# Pairing a minibinder with a methyltransferase strand

An exposed beta strand flanked by greasy side chains poses a double problem. Its backbone needs hydrogen-bond partners, while the hydrocarbon around it needs shelter from water. Here the strand belongs to ribosomal RNA small subunit methyltransferase B from Bacillota, and its partner is a 63-residue minibinder. All structures and binding outcomes below are computed predictions, not measurements.

The target, possibly one domain of the protein: MKYTKKEQDLSQLQTIQVSLLQSVAPLLKAGGTLVYSTCTVDREENQEVIEKFLREHPEFEGDTAFAERMPVAIKPLINGYDVQIFPQDFGSDGFYIACLRKKVE

The starting binder: QKKKKKKKKIRIIAKLINGRFIGIYIVEDEEDGEISVAIKVVDEGKEEIFEKVLEFLKLILFN

Predicted structure:
Amino acid sequence: MKYTKKEQDLSQLQTIQVSLLQSVAPLLKAGGTLVYSTCTVDREENQEVIEKFLREHPEFEGDTAFAERMPVAIKPLINGYDVQIFPQDFGSDGFYIACLRKKVE
Amino acid sequence: QKKKKKKKKIRIIAKLINGRFIGIYIVEDEEDGEISVAIKVVDEGKEEIFEKVLEFLKLILFN
Repeated sequence: MKYTKKEQDLSQLQTIQVSLLQSVAPLLKAGGTLVYSTCTVDREENQEVIEKFLREHPEFEGDTAFAERMPVAIKPLINGYDVQIFPQDFGSDGFYIACLRKKVE
Repeated sequence: QKKKKKKKKIRIIAKLINGRFIGIYIVEDEEDGEISVAIKVVDEGKEEIFEKVLEFLKLILFN
């Protein structure tokens, strides 16, 4: 099986971006907020990064209250703790935003 | 009661890795020392949106 250059690049970026989340995770205290955002629609850089991070970091959870802080136009698009905005939604670039919280335990 | 202006210290670390510009925004509340972090990843060549990113992050981090 042969991967395209784009598929190889996205896989490498995913690894880098998960590592960045891991490197900043110790900086947060209990209750601290960690936000991850990109300007792409690729799941490899977006949902998959967050899913891998959360799977390996039980001290973090999705911050489902994040929807209350978002503009009203975006609220219907939010799925719990993240939102994927496609170019056709607002005539802009794509955006991904995930809001995580370090648990208070 | 809504606080009109809360003093926050923001440190920004910018990196270029594998064709992406990455902004790491470390936000510290000066009153209680609470730390929040935001990571923003953009395509190389689209750096001009970083200022708009700060406005957007305020909606998430300061509430």

In the starting model, the binder's third strand pairs with target residues Thr33 through Cys39, and its helix rests on target Met70, Pro71 and Ile74. Each trial edits the best binder so far, called the reference.

## The pairing strand and the neighboring helix

Q: Binder Leu61, on the helix, touches target Thr33 and Val35. Does methionine in place of Leu61 weaken or strengthen the predicted association?

A: It does neither, so the reference stands. Methionine keeps target Val35 but leaves Thr33, suggesting some tolerance at this spot.

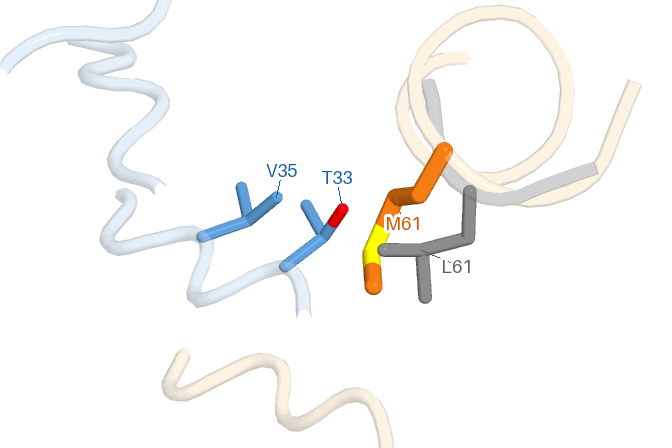
Methionine (orange) in place of Leu61 (gray), with target Thr33 and Val35 in blue. Throughout, dashed lines are the polar contacts of just the one model drawn; some don't hold up in repeat predictions, and the text doesn't count them.

Q: Binder Lys40 only grazes target Ser37. Suppose there were histidine in place of Lys40. Would predicted binding be poorer?

A: No, about as good as before, and the edit is set aside. Histidine hydrogen-bonds to target Ser37, but binder Ile60 loses its backbone hydrogen bond to target Arg69, perhaps an even trade.

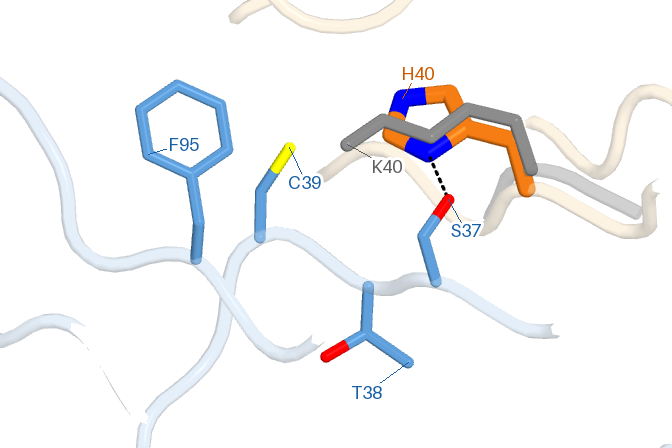
Histidine in place of Lys40, with target Ser37, Thr38, Cys39 and Phe95.

Q: Binder Arg20 touches target Leu13 and forms a salt bridge with Glu45. Binder Ile39 pairs with the target strand and nestles against its Leu20, Leu21, Val24 and Tyr36. Claim: isoleucine in place of Arg20, plus methionine in place of Ile39, beats the reference. Agree or disagree?

A: Disagree; predicted binding is far worse. No reliable bound arrangement emerges. Removing the salt bridge or disturbing the greasy cluster could each be responsible.

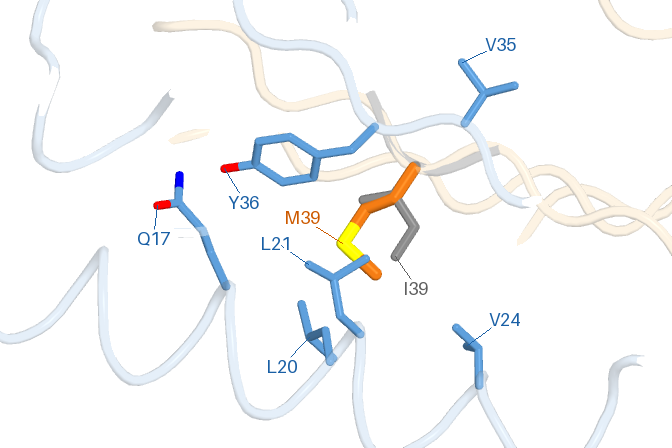
Methionine in place of Ile39, with target Gln17, Leu20, Leu21, Val24, Val35 and Tyr36.

Q: Binder Ser36 rests against target Thr33. Any binding penalty from aspartate in place of Ser36?

A: None; it's a predicted bonus, and this becomes the reference. Aspartate keeps the contact and adds a hydrogen bond to the backbone of target Thr33, while binder Ile39 gains a backbone hydrogen bond to target Ser37. The added bonding plausibly steadies the paired strands.

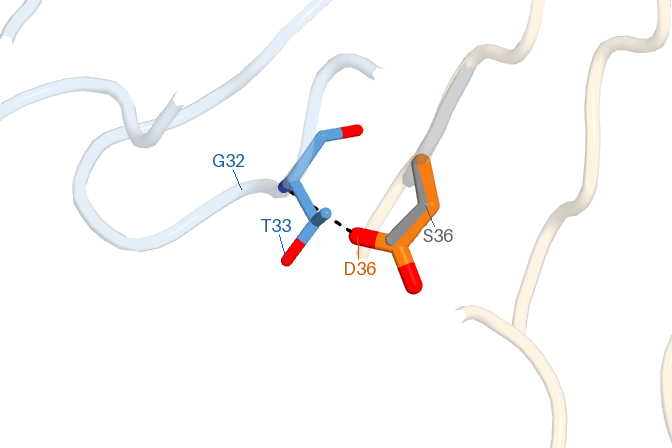
Aspartate in place of Ser36, with target Gly32 and Thr33.

Q: Binder Ile17 touches target Ile16. Binder Val41 touches target Gln17 and Thr38 and pairs with the backbone of Ser37 and Cys39. Would you keep or drop methionine in place of Ile17 together with leucine in place of Val41?

A: Drop them; predicted binding suffers badly. The binder can no longer be placed with confidence. Both edits remove beta-branched side chains, which fork next to the backbone and favor strands, so either could be at fault.

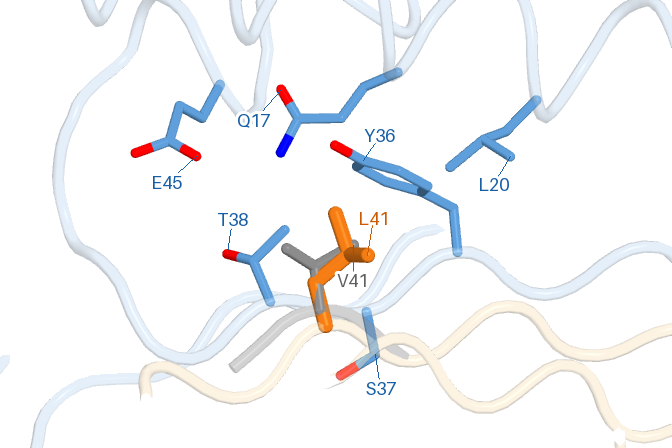
Leucine in place of Val41, with target Gln17, Leu20, Tyr36, Ser37, Thr38 and Glu45.

Q: Binder Leu59, on the helix, leans on target Pro71. With methionine in place of Leu59, is binding expected to be tighter or looser than the reference's?

A: Looser, unfortunately. Methionine still reaches target Pro71, but hydrogen bonds to target Gln12, Lys29 and Ser37 disappear elsewhere. The local contacts don't explain why.

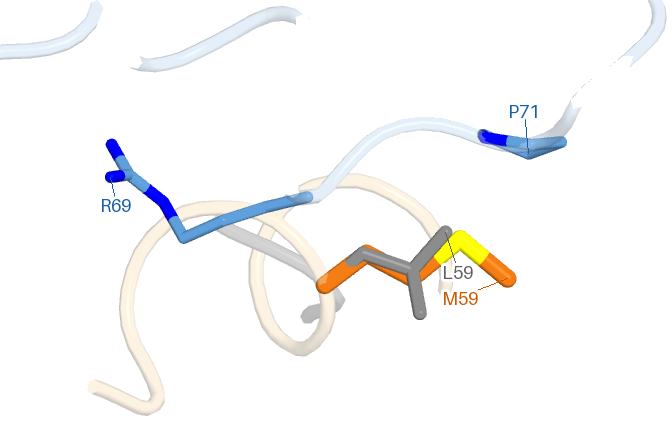
Methionine in place of Leu59, with target Arg69 and Pro71.

## The flanks of the pairing strand

Q: Binder Lys40 still only brushes target Ser37. Does leucine in place of Lys40 weaken or strengthen the predicted association?

A: It strengthens it, and leucine joins Asp36 in the reference. It settles against target Ser37, and binder Ile49 reaches target Phe95, although some contacts lapse, including hydrogen bonds to target Gln12 and Ser37. A compact, uncharged side chain may fit better here than lysine.

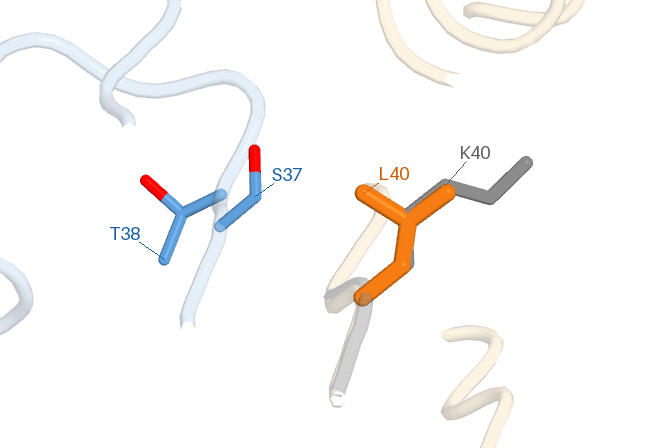
Leucine in place of Lys40, with target Ser37 and Thr38.

Q: Binder Asp43 has no lasting target contact, while binder Ile49, on the helix, touches target Cys39, Asp93 and Phe95. Suppose there were threonine in place of Asp43 and glutamate in place of Ile49. Would predicted binding be poorer?

A: No, about as good, and the reference stays. Both new residues touch target Cys39, but glutamate sits near the like charge of target Asp93. The binder shifts, gaining contacts at target Leu27 and Lys29 and losing others at Thr33 and Val24, which may balance out.

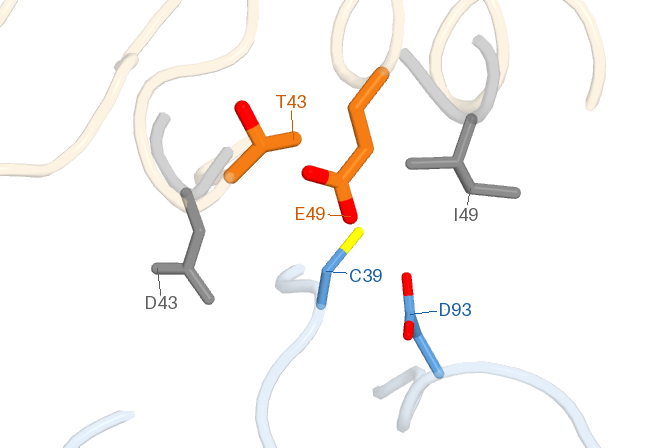
Glutamate in place of Ile49 and threonine in place of Asp43, with target Cys39 and Asp93 and the old binder overlaid on the new pose.

Q: Binder Ile35 skims target Leu27, Leu28, Gly32 and Thr33. Claim: valine in place of Ile35 makes a better binder. Agree or disagree?

A: Disagree; the prediction is about equal, so isoleucine remains. Valine rests on target Leu27, and the two branched side chains seem interchangeable here.

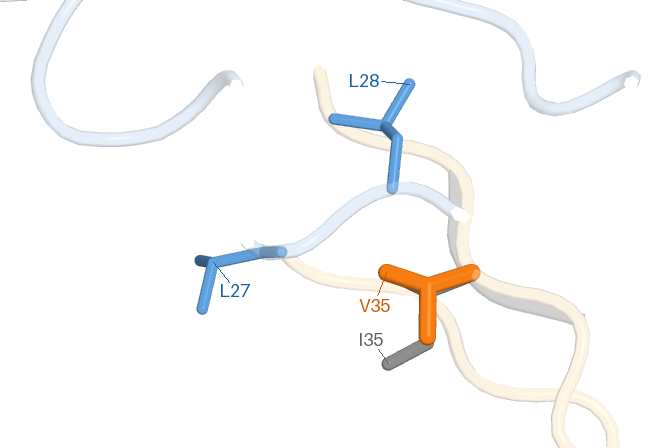
Valine in place of Ile35, with target Leu27 and Leu28.

Q: Binder Val42 lies against target Cys39. Any predicted penalty from leucine in place of Val42?

A: None, and no bonus either, so valine stays. Leucine meets the same cysteine, and binder Leu61 picks up target Thr33. The extra carbon apparently adds little.

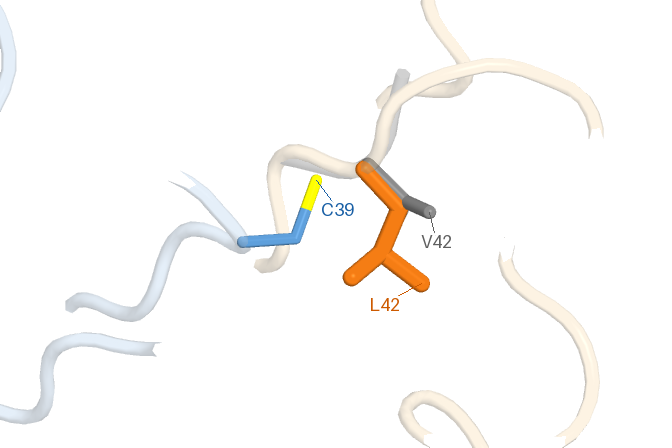
Leucine in place of Val42, with target Cys39.

## The helix face and the middle of the strand

Q: Binder Asn18, in a loop, now has no steady target partner. Binder Phe56 sits among target Met70, Pro71, Ile74, Phe95 and Ile97. Would you keep or drop leucine in place of Asn18 together with leucine in place of Phe56?

A: Drop them; predicted binding suffers. The binder shifts, and its Leu18 finds target Gln12 and Leu13 while its Leu56 loses touch with the target. Leucine is probably too small to replace the ring, though neither edit is tested alone.

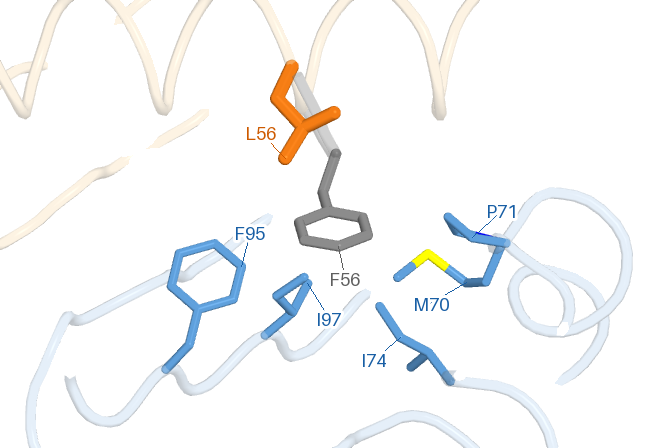
Leucine in place of Phe56, with target Met70, Pro71, Ile74, Phe95 and Ile97.

Q: Binder Val37 touches target Val24, Leu28 and Leu34 and pairs with Thr33 and Val35. Binder Lys46 hydrogen-bonds to the backbone of target Cys39 and touches Asp93. With alanine in place of Val37 and proline in place of Lys46, is predicted binding tighter or looser?

A: Looser than the reference. The binder moves, its Ala37 touches only target Thr33, without the backbone pairing, and its Pro46 scarcely reaches target Asp93. Lost hydrophobic bulk and the missing lysine bond could both contribute.

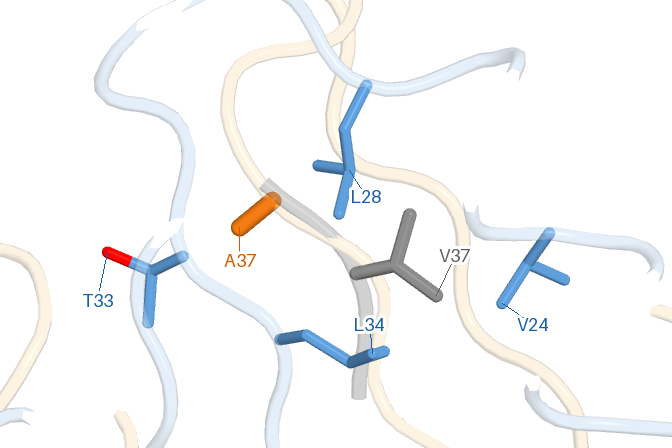
Alanine in place of Val37, with target Val24, Leu28, Thr33 and Leu34.

Q: Binder Ala38 makes only glancing contact with target Val35. Does glutamate in place of Ala38 weaken or strengthen the predicted association?

A: It weakens it greatly. Glutamate finds no steady partner, and the binder shifts, parting its Asp36 from target Thr33 and its Val37 from target Val24. A long, charged side chain probably cannot be accommodated beside the greasy target Val35. Sparse contact need not mean spare room.

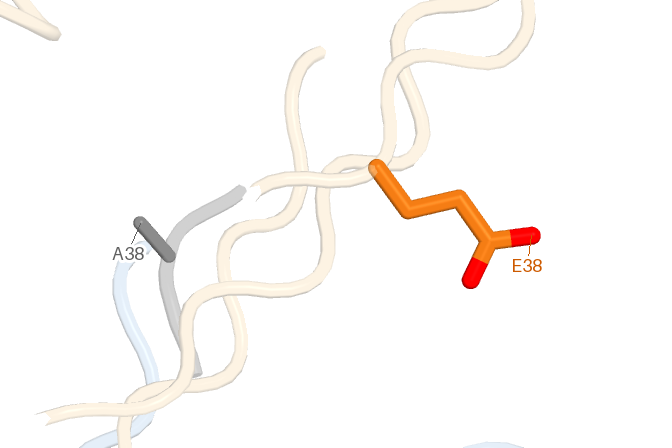
Glutamate in place of Ala38, with the old binder overlaid on the new pose and no target residue near enough to draw.

## Where the strand meets its loop

Q: Binder Lys4, in a loop, has no steady target contact. Binder Val41 touches target Thr38 and pairs with Ser37 and Cys39. Suppose there were asparagine in place of Lys4 and isoleucine in place of Val41. Would predicted binding be poorer?

A: No, better, and both edits enter the reference. Isoleucine keeps valine's contacts and adds target Gln17 and Tyr36, while binder Ile39 regains a hydrogen bond to target Ser37. Asparagine makes no lasting contact. Added bulk with beta branching intact is the likelier cause, but the edits are not separated.

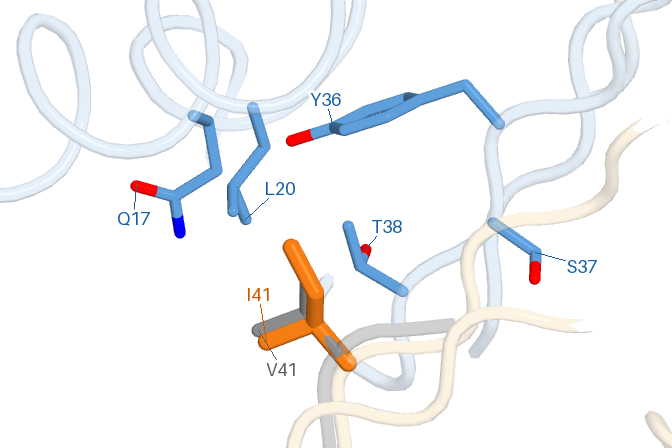
Isoleucine in place of Val41, with target Gln17, Leu20, Tyr36, Ser37 and Thr38.

Q: Binder Leu40 sits against target Ser37. Claim: tyrosine in place of Leu40 improves on the reference. Agree or disagree?

A: Disagree; it is predicted to bind worse. Tyrosine hardly meets target Ser37, and binder Ile39 loses its regained hydrogen bond. The large, rigid ring may fit less snugly than leucine.

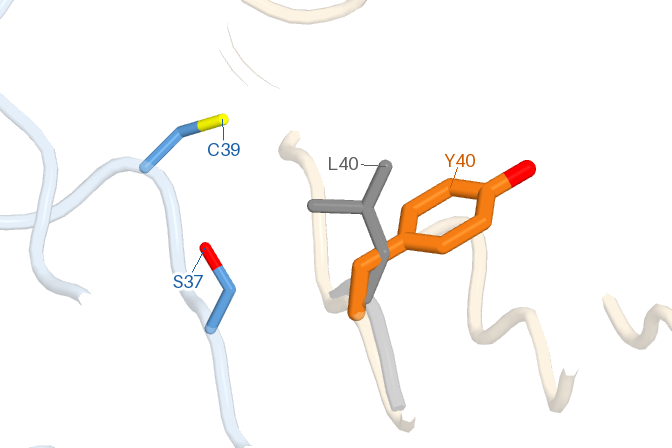
Tyrosine in place of Leu40, with target Ser37 and Cys39.

Q: Binder Lys46 hydrogen-bonds to the backbone of target Cys39. Any predicted penalty from alanine in place of Lys46?

A: Yes, a penalty. Alanine makes no steady contact, and the binder shifts, taking its Asp36 off target Thr33 and bringing its Lys8 near the like charge of target Lys29. Lysine at position 46 may help hold the strand in position, which also fits the earlier proline variant.

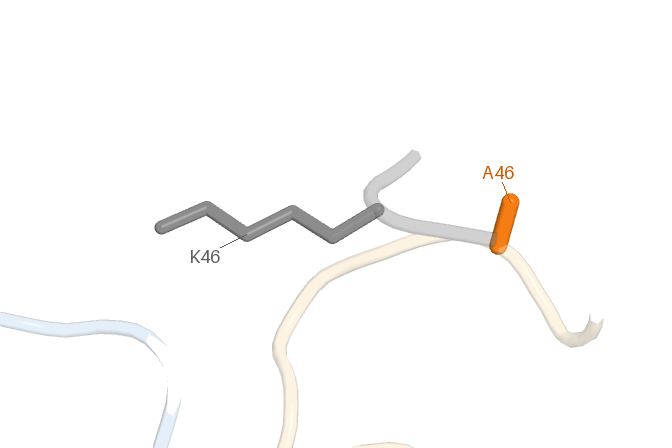
Alanine in place of Lys46, with the old binder overlaid on the new pose and no target residue near enough to draw.

## The whole interface

The best design carries asparagine in place of Lys4, aspartate in place of Ser36, leucine in place of Lys40 and isoleucine in place of Val41. It is predicted to bind far better than the start, with a confidently modelled interface.

Its sequence: QKKNKKKKKIRIIAKLINGRFIGIYIVEDEEDGEIDVAILIVDEGKEEIFEKVLEFLKLILFN

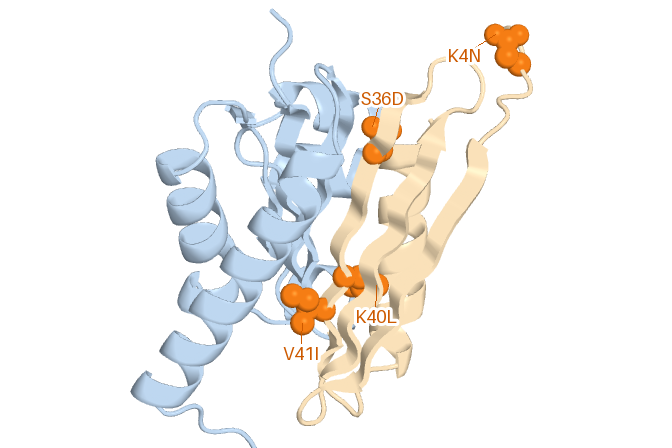
The final complex, with the target pale blue, the binder pale orange and the changed side chains as orange spheres.

The predictions favor a binder strand that pairs with target Thr33 through Cys39, using beta-branched hydrophobic residues at binder positions 37, 39 and 41. They favor hydrogen bonds to the target backbone on either side, from binder Asp36 and Lys46, and a medium-sized aliphatic residue at position 40. Binder Phe56, an aromatic ring in the patch around target Met70, and binder Arg20, paired with target Glu45, also look worth keeping. The evidence for these two, as for positions 37, 39 and 41, comes from combined edits.

Binder positions 35, 42 and 61 tolerate the conservative swaps tried. The predictions disfavor methionine at 59, tyrosine at 40 and removing the lysine at 46. Among single edits they most strongly disfavor glutamate at 38, where a small, uncharged side chain looks safest.